# Nanobody variants against a Pandoraea MmcQ/YjbR family DNA-binding protein

Target, the MmcQ/YjbR family protein: MPSTISNSLLWIFEPLENDETFIPRKMFGADVAYVHGEQCLAVIDRDAPWDGLLVCTSREHHASLMGEMPVLRPHPVLGKWLYLPQSEAEFESVARHLTARVLAGDPRIGVEPKPRKPRKPRQPGK

Starting nanobody, numbered sequentially along the chain: QVQLVESGGGLVQVGGSLRLSCVVSGSIFGVSRPGWYRQAPGKRREMVADIFVNGREYYAGSVKGRFTISRDNAKKTSYLQMNNVKPEDTGVYYCRLLDLDDYWGQGTQVTVSS

Predicted structure:
């Protein structure tokens, strides 16, 4: 295996490590927190807009979450998710608050991952 | 200070029912995730059920359909209703209140006899 790339934001997941349903997974340069099988948070340590915390949610929850935490904004690429840039002055306090909401089971956070379907045999004439 | 007090454990016959209760001292209950865990001798502690702030319930596969978790925020209490118990349900059952600080009760013994 190639060497693992360190993510400086993994400390955000430390309170989740006591939750037996928590599963961390690496995905495309991000670390993603799953709780009870739902994707809840992702942390990325690259350049903007891939620097910080992504809240795995749906557009119906944006107004409520942004009203509670005004520093959140839709991610400019993954627009269904909310984004907390690492450059925000409130980054650490909002990240800890979001982790507490995940632990408590806030219904606005968490997305069921779509199961990967088996590849179908190739069909002639396509 | 947060204290978790379990009650309701004891001896129950196979196929029987038992209800466990966990009373929490502290306002943190309403914003936390109560859960029930168990540990049989020689095994790792395992999740049995938990219930989110929004009331969503999650169960281990081995208890789904037989056990029911619930919460009463006014009484700061979580419940585990155990129905149709099996010998493999024997163990020490722990109340947990999952938050940034991890809170556990002292445990209550459940023994399923044939």
């Amino acid at each position: 295996m190639p060497s693992t790339i360190s993510n400086s934001l993994l400390w955000i997941f430390e309170p989740l490590e006591n939750d037996e349903t928590f599963i961390p997974r690496k995905m495309f340069g991000a670390d993603v927190a799953y709780v009870h099988g739902e994707q809840c948070l992702a942390v990325i340590d690259r350049d903007a807009p891939w620097d910080g915390l992504l809240v795995c949610t749906s557009r119906e929850h944006h107004a409520s979450l942004m009203g509670e935490m005004p520093v959140l904004r839709p991610h400019p690429v993954l627009g269904k998710w909310l984004y907390l840039p690492q450059s925000e002055a409130e980054f650490e306090s909002v990240a800890r608050h979001l982790t507490a909401r995940v632990l408590a089971g806030d219904p606005r956070i968490g997305v069921e991952p779509k199961p990967r379907k088996p590849r179908k045999p190739r069909q002639p004439g396509k | 200070q947060v204290q978790l007090v379990e009650s309701g454990g004891g001896l129950v016959q196979v196929g029987g029912s038992l209800r466990l209760s966990c009373v929490v001292s502290g306002s943190i209950f309403g914003v936390s995730r109560p859960g029930w865990y168990r540990q049989a001798p020689g095994k790792r502690r395992e999740m049995v059920a938990d219930i989110f702030v929004n009331g969503r319930e999650y169960y281990a596969g081995s208890v789904k359909g037989r056990f029911t978790i619930s919460r009463d925020n006014a009484k700061k209490t979580s419940y585990l209703q155990m129905n149709n118990v099996k010998p493999e349900d024997t163990g020490v059952y722990y109340c947990r209140l999952l938050d940034l600080d991890d809170y556990w009760g002292q445990g209550t013994q459940v023994t399923v006899s044939s």

Every structure and binding outcome here was computed, and nothing was measured.

## Variant 1

Mutating the binder's leucine 98 to alanine and aspartate 99 to glutamate, both in CDR3, decreased predicted affinity. In the template, the best design so far, Leu98 lay against target Asp19 and Leu103, while Asp99 only grazed Leu103. The variant could not be placed reliably. Alanine may have covered too little of that leucine, but the mutations were not separated.

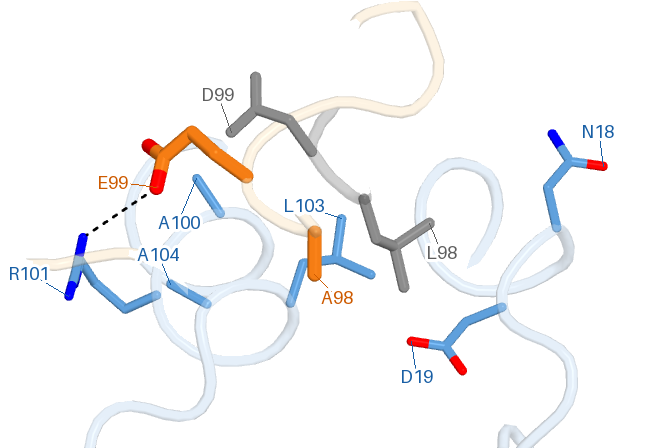
Leucine 98 to alanine and aspartate 99 to glutamate near target Asp19 and Leu103, with old side chains gray, new ones orange and target residues blue. The close-ups each come from a single predicted structure, whose polar contacts are dashed; the text goes by what most predictions agree on, which may be fewer bonds.

## Variant 2

With aspartate 50 to leucine and asparagine 54 to aspartate in CDR2, the model rated binding less likely and found no dependable pose. Asp50 had hydrogen-bonded to target His36, which a leucine side chain cannot do. Asn54 had rested on target Pro107, where an added charge may also have been unhelpful.

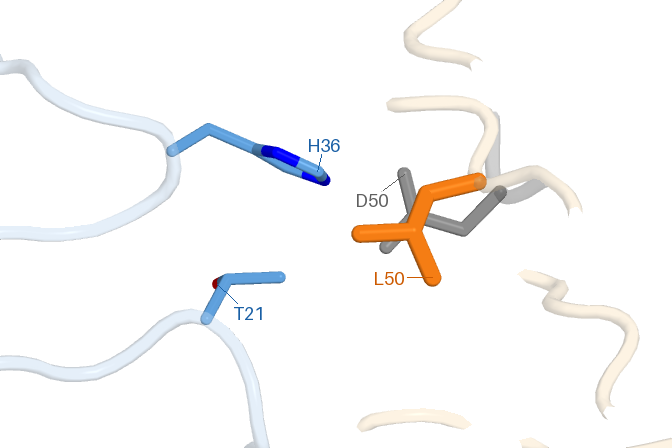
Aspartate 50 to leucine, overlaid on the template's pose, near target Thr21 and His36.

## Variant 3

Aspartate 99 to glycine, on its own, lowered predicted affinity. The binder's Asp99 had made only marginal contact with target Leu103, and the variant's placement was uncertain, so the contacts did not explain the loss.

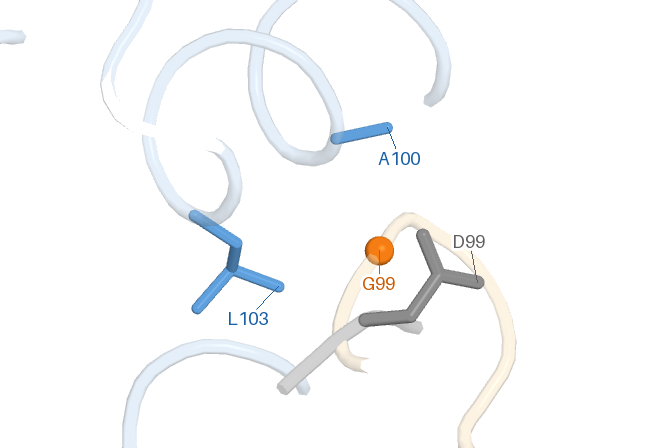
Aspartate 99 to glycine near target Ala100 and Leu103.

## Variant 4

Phenylalanine 52 to tyrosine and valine 53 to isoleucine, in CDR2, increased predicted affinity. Tyr52 kept the aromatic contact with target His36 and Gly105. Ile53 only skimmed target Ala104 and Gly105, losing the backbone hydrogen bond that Val53 had made with Ala104. These contacts did not account for the gain, and neither mutation could be credited alone. Both entered the template.

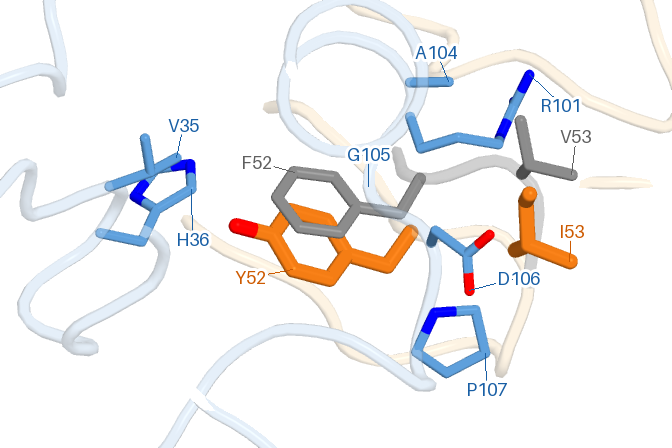
Phenylalanine 52 to tyrosine and valine 53 to isoleucine beside target His36, Ala104 and Gly105.

## Variant 5

Combining tyrosine 58 to arginine with arginine 96 to proline made binding far less likely, by the model, and left the pose unresolved. The binder's Tyr58 had leaned on target His36. Its Arg96, in CDR3, had hydrogen-bonded to the backbone of target Asn18 and formed a salt bridge with Glu20. Proline can do neither and may also have distorted the base of the loop.

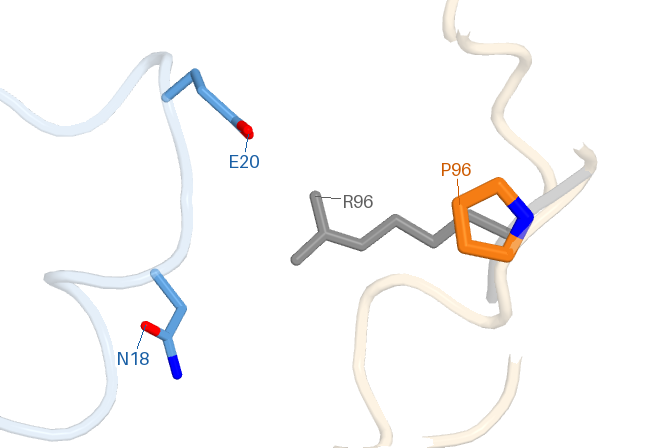
Arginine 96 to proline, overlaid on the template's pose, near target Asn18 and Glu20.

## Variant 6

After arginine 33 to tyrosine and leucine 100 to tyrosine, predicted affinity fell sharply, and no reliable complex emerged. Arg33, in CDR1, had linked two parts of the target through a salt bridge to Asp19 and a hydrogen bond to the Leu103 backbone, while touching Ala104. Tyrosine lacks the charge for that role. The binder's Leu100 had sat against target Pro15 and Ala100, where a ring may have fitted poorly.

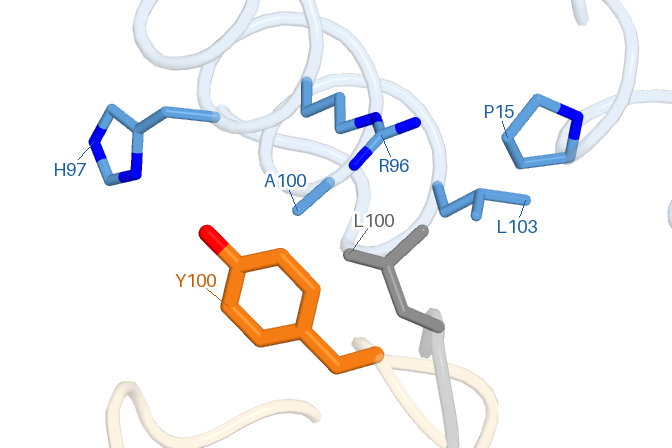
Leucine 100 to tyrosine, overlaid on the template's pose, near target Pro15, Ala100 and Leu103.

## Variant 7

Valine 31 to glutamate, in CDR1, made the nanobody more likely to bind, by the model. Both side chains only brushed Arg101 and Ala104 on a target helix. No salt bridge appeared, but a negative charge near Arg101 plausibly provided longer-range attraction. Glu31 was carried forward.

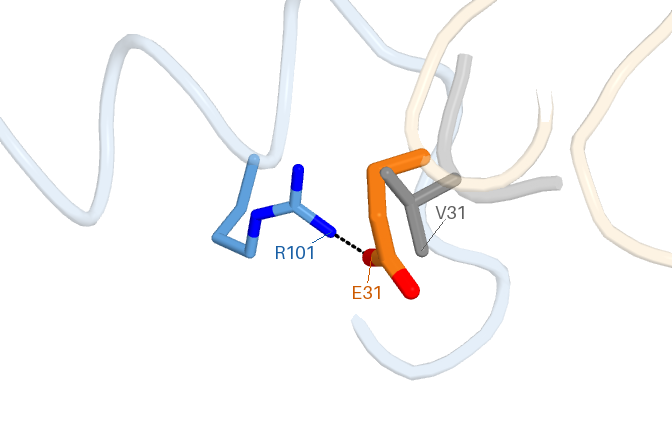
Valine 31 to glutamate near target Arg101.

## Variant 8

Tyrosine 52 to alanine with arginine 56 to asparagine caused a large decrease in predicted affinity. The mutations removed the ring lying against target His36 and Gly105, and the charge paired with target Glu38. Either loss from CDR2 could explain why the model settled on no clear pose.

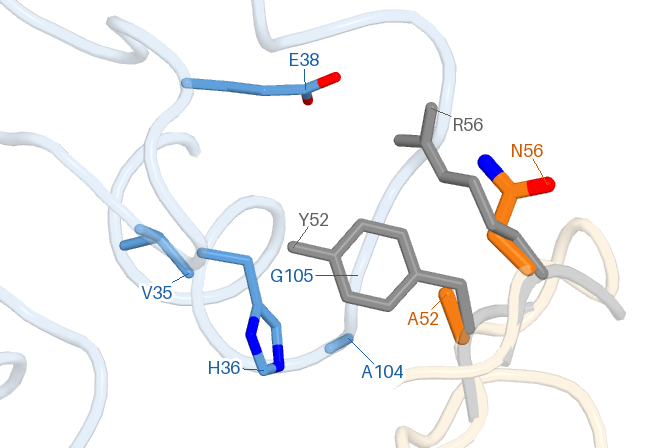
Tyrosine 52 to alanine and arginine 56 to asparagine, overlaid on the template's pose, near target His36, Glu38 and Gly105.

## Variant 9

The variant with aspartate 50 to glutamine and aspartate 102 to tyrosine was much less likely to bind, by the model, and could not be positioned reliably. Glutamine can form hydrogen bonds, but is longer than Asp50 and uncharged, so it may have suited target His36 poorly. The binder's Asp102 had scarcely reached target Asn18, though a bulky replacement could also have interfered.

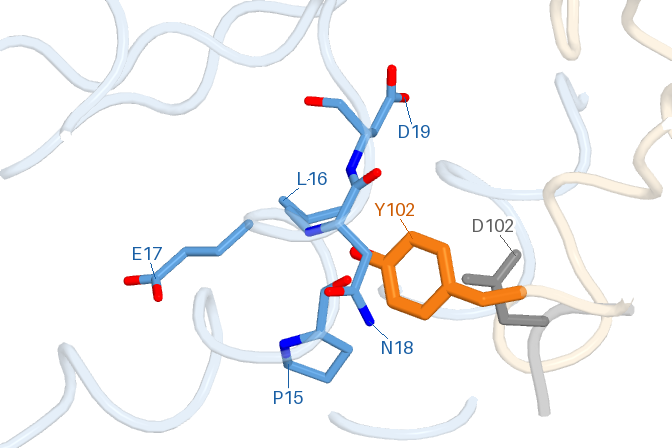
Aspartate 102 to tyrosine, overlaid on the template's pose, near target Glu17, Asn18 and Asp19.

## Variant 10

Predicted affinity dropped steeply with tyrosine 58 to asparagine alone. Where Tyr58 had pressed against target His36, Asn58 only grazed Thr21 and His36, and the binder shifted. Its Tyr52 gained hydrogen bonds to target Asp19 and Thr21 and contact with Val35, but Asp50 lost His36 and Arg96 lost the Asn18 backbone. The ring at 58 therefore seemed to help hold the wider interface in place.

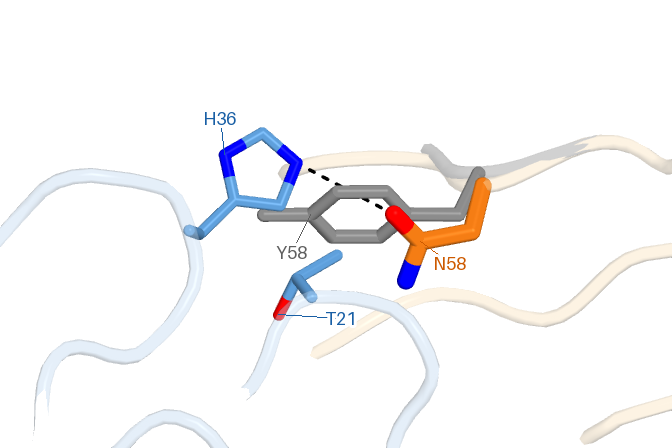
Tyrosine 58 to asparagine near target Thr21 and His36, with the old binder overlaid on the new pose.

## Variant 11

Asparagine 54 to tryptophan plus arginine 96 to methionine greatly reduced predicted affinity, with no trustworthy pose. Tryptophan may have been too large for the place Asn54 had occupied against target Pro107. Methionine kept much of the length of the binder's Arg96, but lacked the group that had hydrogen-bonded to the target's Asn18 backbone.

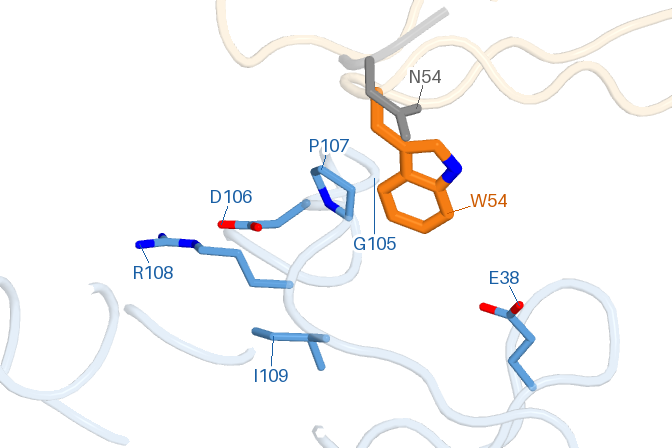
Asparagine 54 to tryptophan, overlaid on the template's pose, near target Gly105, Asp106 and Pro107.

## Variant 12

Glutamate 31 to aspartate and leucine 98 to phenylalanine left predicted affinity about the same. Asp31 formed a salt bridge with target Arg101, which Glu31 had only approached, and Phe98 covered target Asp19 and Leu103 as leucine had. Keeping an acid and a sizeable hydrophobic group appeared sufficient, although opposing effects could have cancelled. The template was retained.

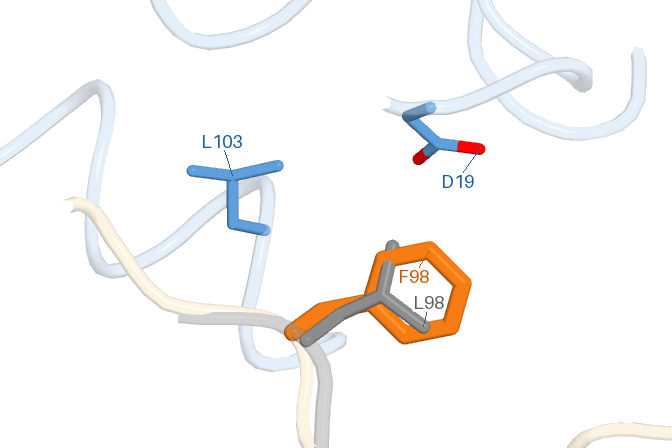
Leucine 98 to phenylalanine against target Asp19 and Leu103.

## Variant 13

With glutamate 31 to lysine and aspartate 102 to asparagine, binding became far less likely, by the model. Lys31 made a backbone hydrogen bond with target Arg101, while position 102 stayed at the fringe of target Asn18. The pose moved: the binder's Tyr52 gained hydrogen bonds to target Asp19 and Thr21, and Arg33 settled against Asp19. However, Arg33 lost its hold on target Leu103 and Ala104, and Asp50 lost its hydrogen bond to His36. Repulsion between Lys31 and Arg101 was a plausible cause, though not isolated.

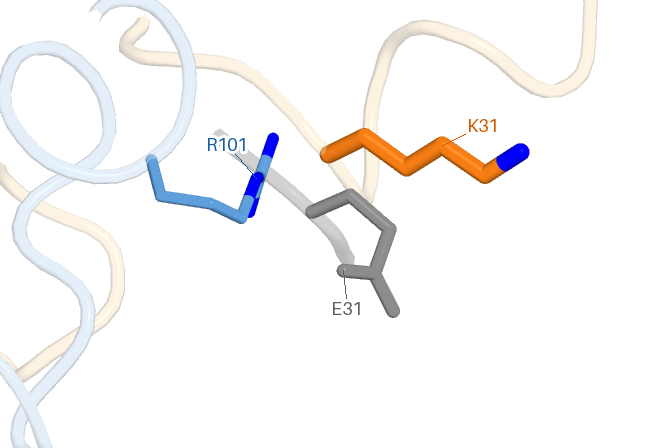
Glutamate 31 to lysine near target Arg101.

## Variant 14

Aspartate 50 to asparagine together with tyrosine 58 to lysine sharply decreased predicted affinity and left the binder's position uncertain. Both original residues had contacted target His36. Asparagine kept the size of Asp50 without its charge, and lysine offered no ring. Since replacing Tyr58 had already been costly alone, the effect of Asn50 remained unclear.

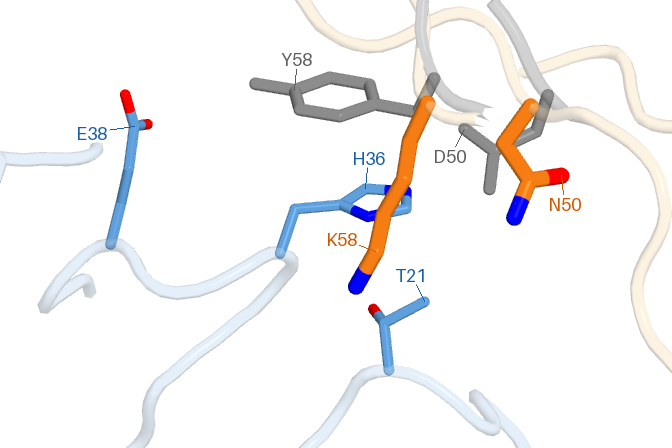
Tyrosine 58 to lysine and aspartate 50 to asparagine, overlaid on the template's pose, near target Thr21, His36 and Glu38.

## Variant 15

Asparagine 54 to glycine and aspartate 99 to glycine raised predicted affinity. Gly54 only skimmed target Gly105 and Pro107, and Gly99 lightly touched target Ala100, Leu103 and Ala104. The binder's Ile53 gained a backbone hydrogen bond with target Gly105, while its Leu98 and Leu100 lost contact with target Asp19 and Pro15, respectively.

Glycine's flexibility may have let CDR2 settle against the target loop. Gly99 alone had been unfavorable in the starting design, so its effect may have depended on the other mutations, or Gly54 may have outweighed it. Both glycines joined the template.

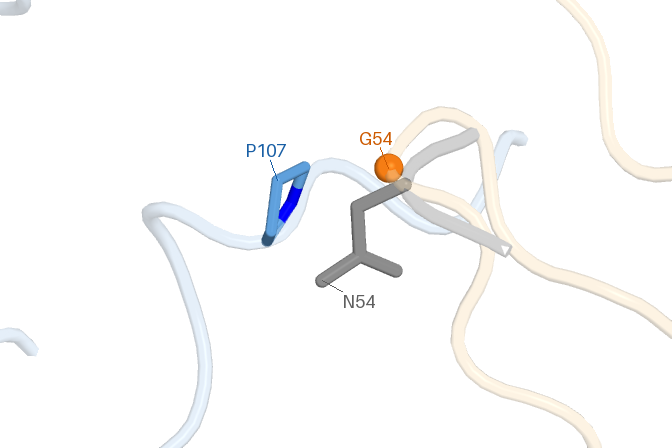
Asparagine 54 to glycine near target Pro107.

## Variant 16

The model found binding much less likely after aspartate 50 to glycine and tyrosine 58 to isoleucine, and gave no credible pose. Glycine removed the side chain that had hydrogen-bonded to target His36. Isoleucine was hydrophobic, but its branched shape probably could not stand in for the flat ring against the same histidine.

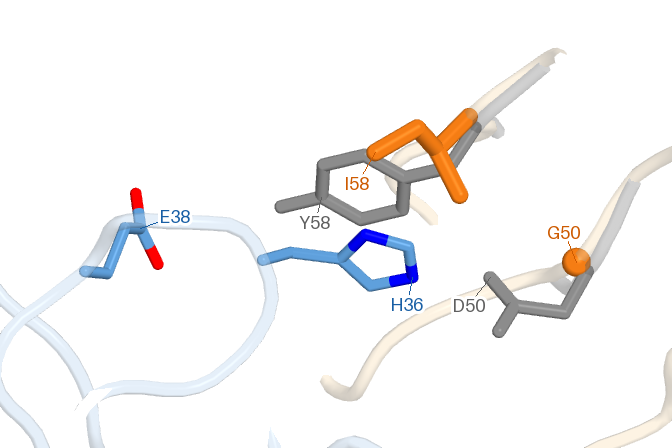
Tyrosine 58 to isoleucine and aspartate 50 to glycine, overlaid on the template's pose, near target His36 and Glu38.

## Variant 17

Arginine 56 to glutamate produced a large fall in predicted affinity, with no stable placement of the binder. Arg56 had formed a salt bridge with Glu38 on a target strand. Reversing the charge probably turned attraction into repulsion, and this single mutation showed that position 56 mattered in its own right.

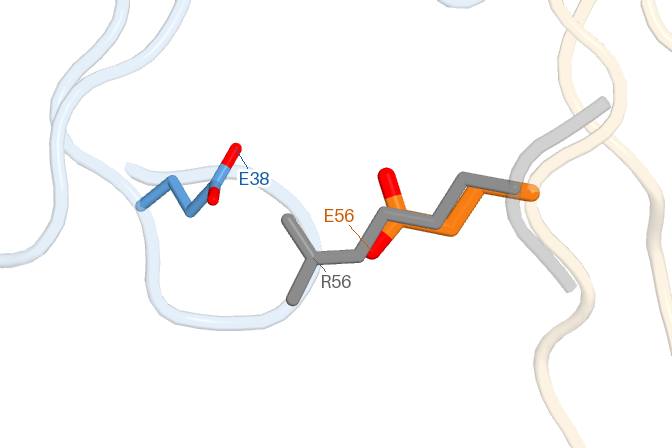
Arginine 56 to glutamate near target Glu38.

## Variant 18

Tyrosine 52 to histidine made the nanobody far less likely to bind, by the model. His52 stayed against target Gly105 and hydrogen-bonded to its backbone, but no longer lay on His36. The binder's Ile53 switched its backbone hydrogen bond from target Gly105 to Ala104, and Leu98 regained target Asp19. These new contacts apparently could not replace a larger ring spanning both His36 and Gly105.

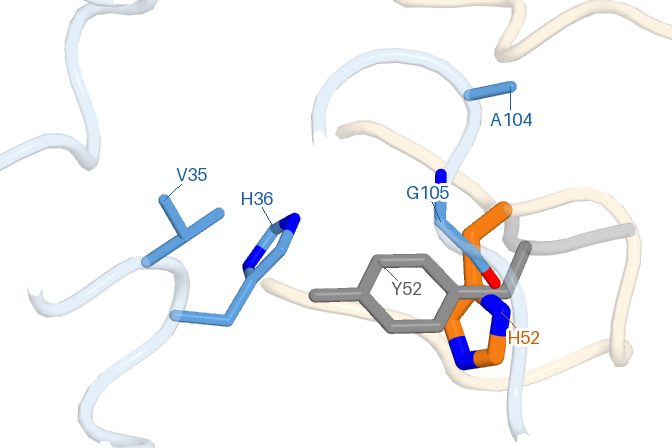
Tyrosine 52 to histidine near target His36, Ala104 and Gly105.

## Variant 19

Glutamate 31 to valine with tyrosine 58 to asparagine strongly decreased predicted affinity, and the pose was poorly defined. In this template Glu31 formed a salt bridge with target Arg101, which valine could not keep. Asn58 again removed the ring from target His36. Earlier single mutations suggested that both changes contributed.

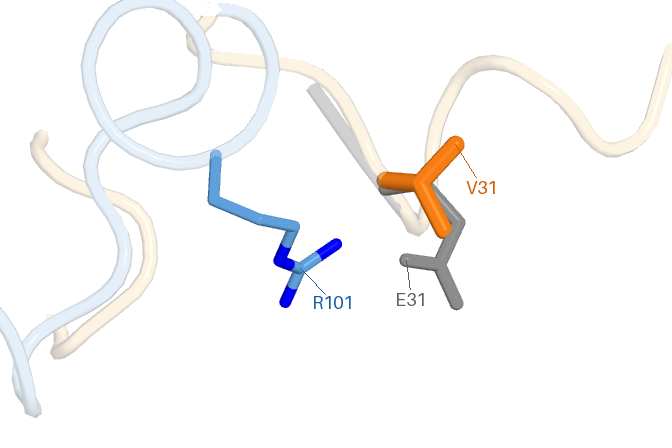
Glutamate 31 to valine, overlaid on the template's pose, near target Arg101.

## The best design

Variant 15 was the best overall: QVQLVESGGGLVQVGGSLRLSCVVSGSIFGESRPGWYRQAPGKRREMVADIYIGGREYYAGSVKGRFTISRDNAKKTSYLQMNNVKPEDTGVYYCRLLGLDDYWGQGTQVTVSS

It carried valine 31 to glutamate, phenylalanine 52 to tyrosine, valine 53 to isoleucine, asparagine 54 to glycine and aspartate 99 to glycine. Its predicted affinity was far higher than that of the starting nanobody, and the modelled interface was moderately confident.

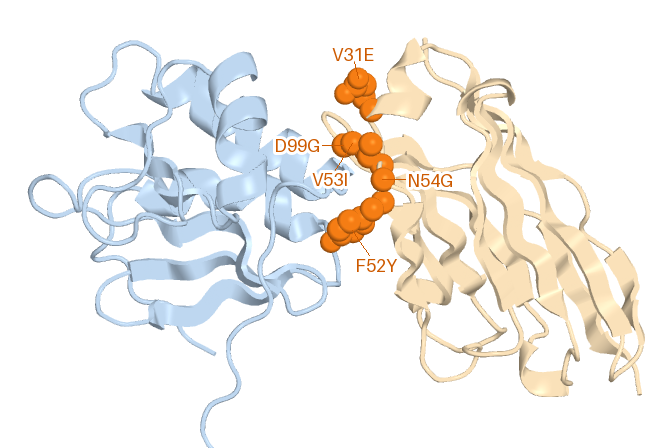
The whole final complex, with the target pale blue, the binder pale orange and side chains that differ from the start as orange spheres.

## What the predictions favored

The predictions favored surrounding target His36 with large aromatic rings at binder positions 52 and 58 and a hydrogen-bonding aspartate at 50, although Asp50 was never changed alone.

They also favored matched charges: an acid at binder position 31 facing target Arg101, and arginine at 56 facing Glu38. The binder's Arg33 and Arg96 paired with target Asp19 and Glu20 and hydrogen-bonded to the target backbone, but were only tested alongside other mutations.

Leucine or phenylalanine at binder position 98 appeared to suit target Leu103. Ile53 next to Gly54 fitted along target Ala104 and Gly105, while Gly99 had no demonstrated benefit alone.

The changes to avoid, by the model, were shrinking or removing the rings at 52 and 58, reversing the charge at 56 and, less certainly, placing a positive charge at 31 or replacing Arg33, Asp50 or Arg96. New hydrogen bonds elsewhere did not make up for lost contact with target His36.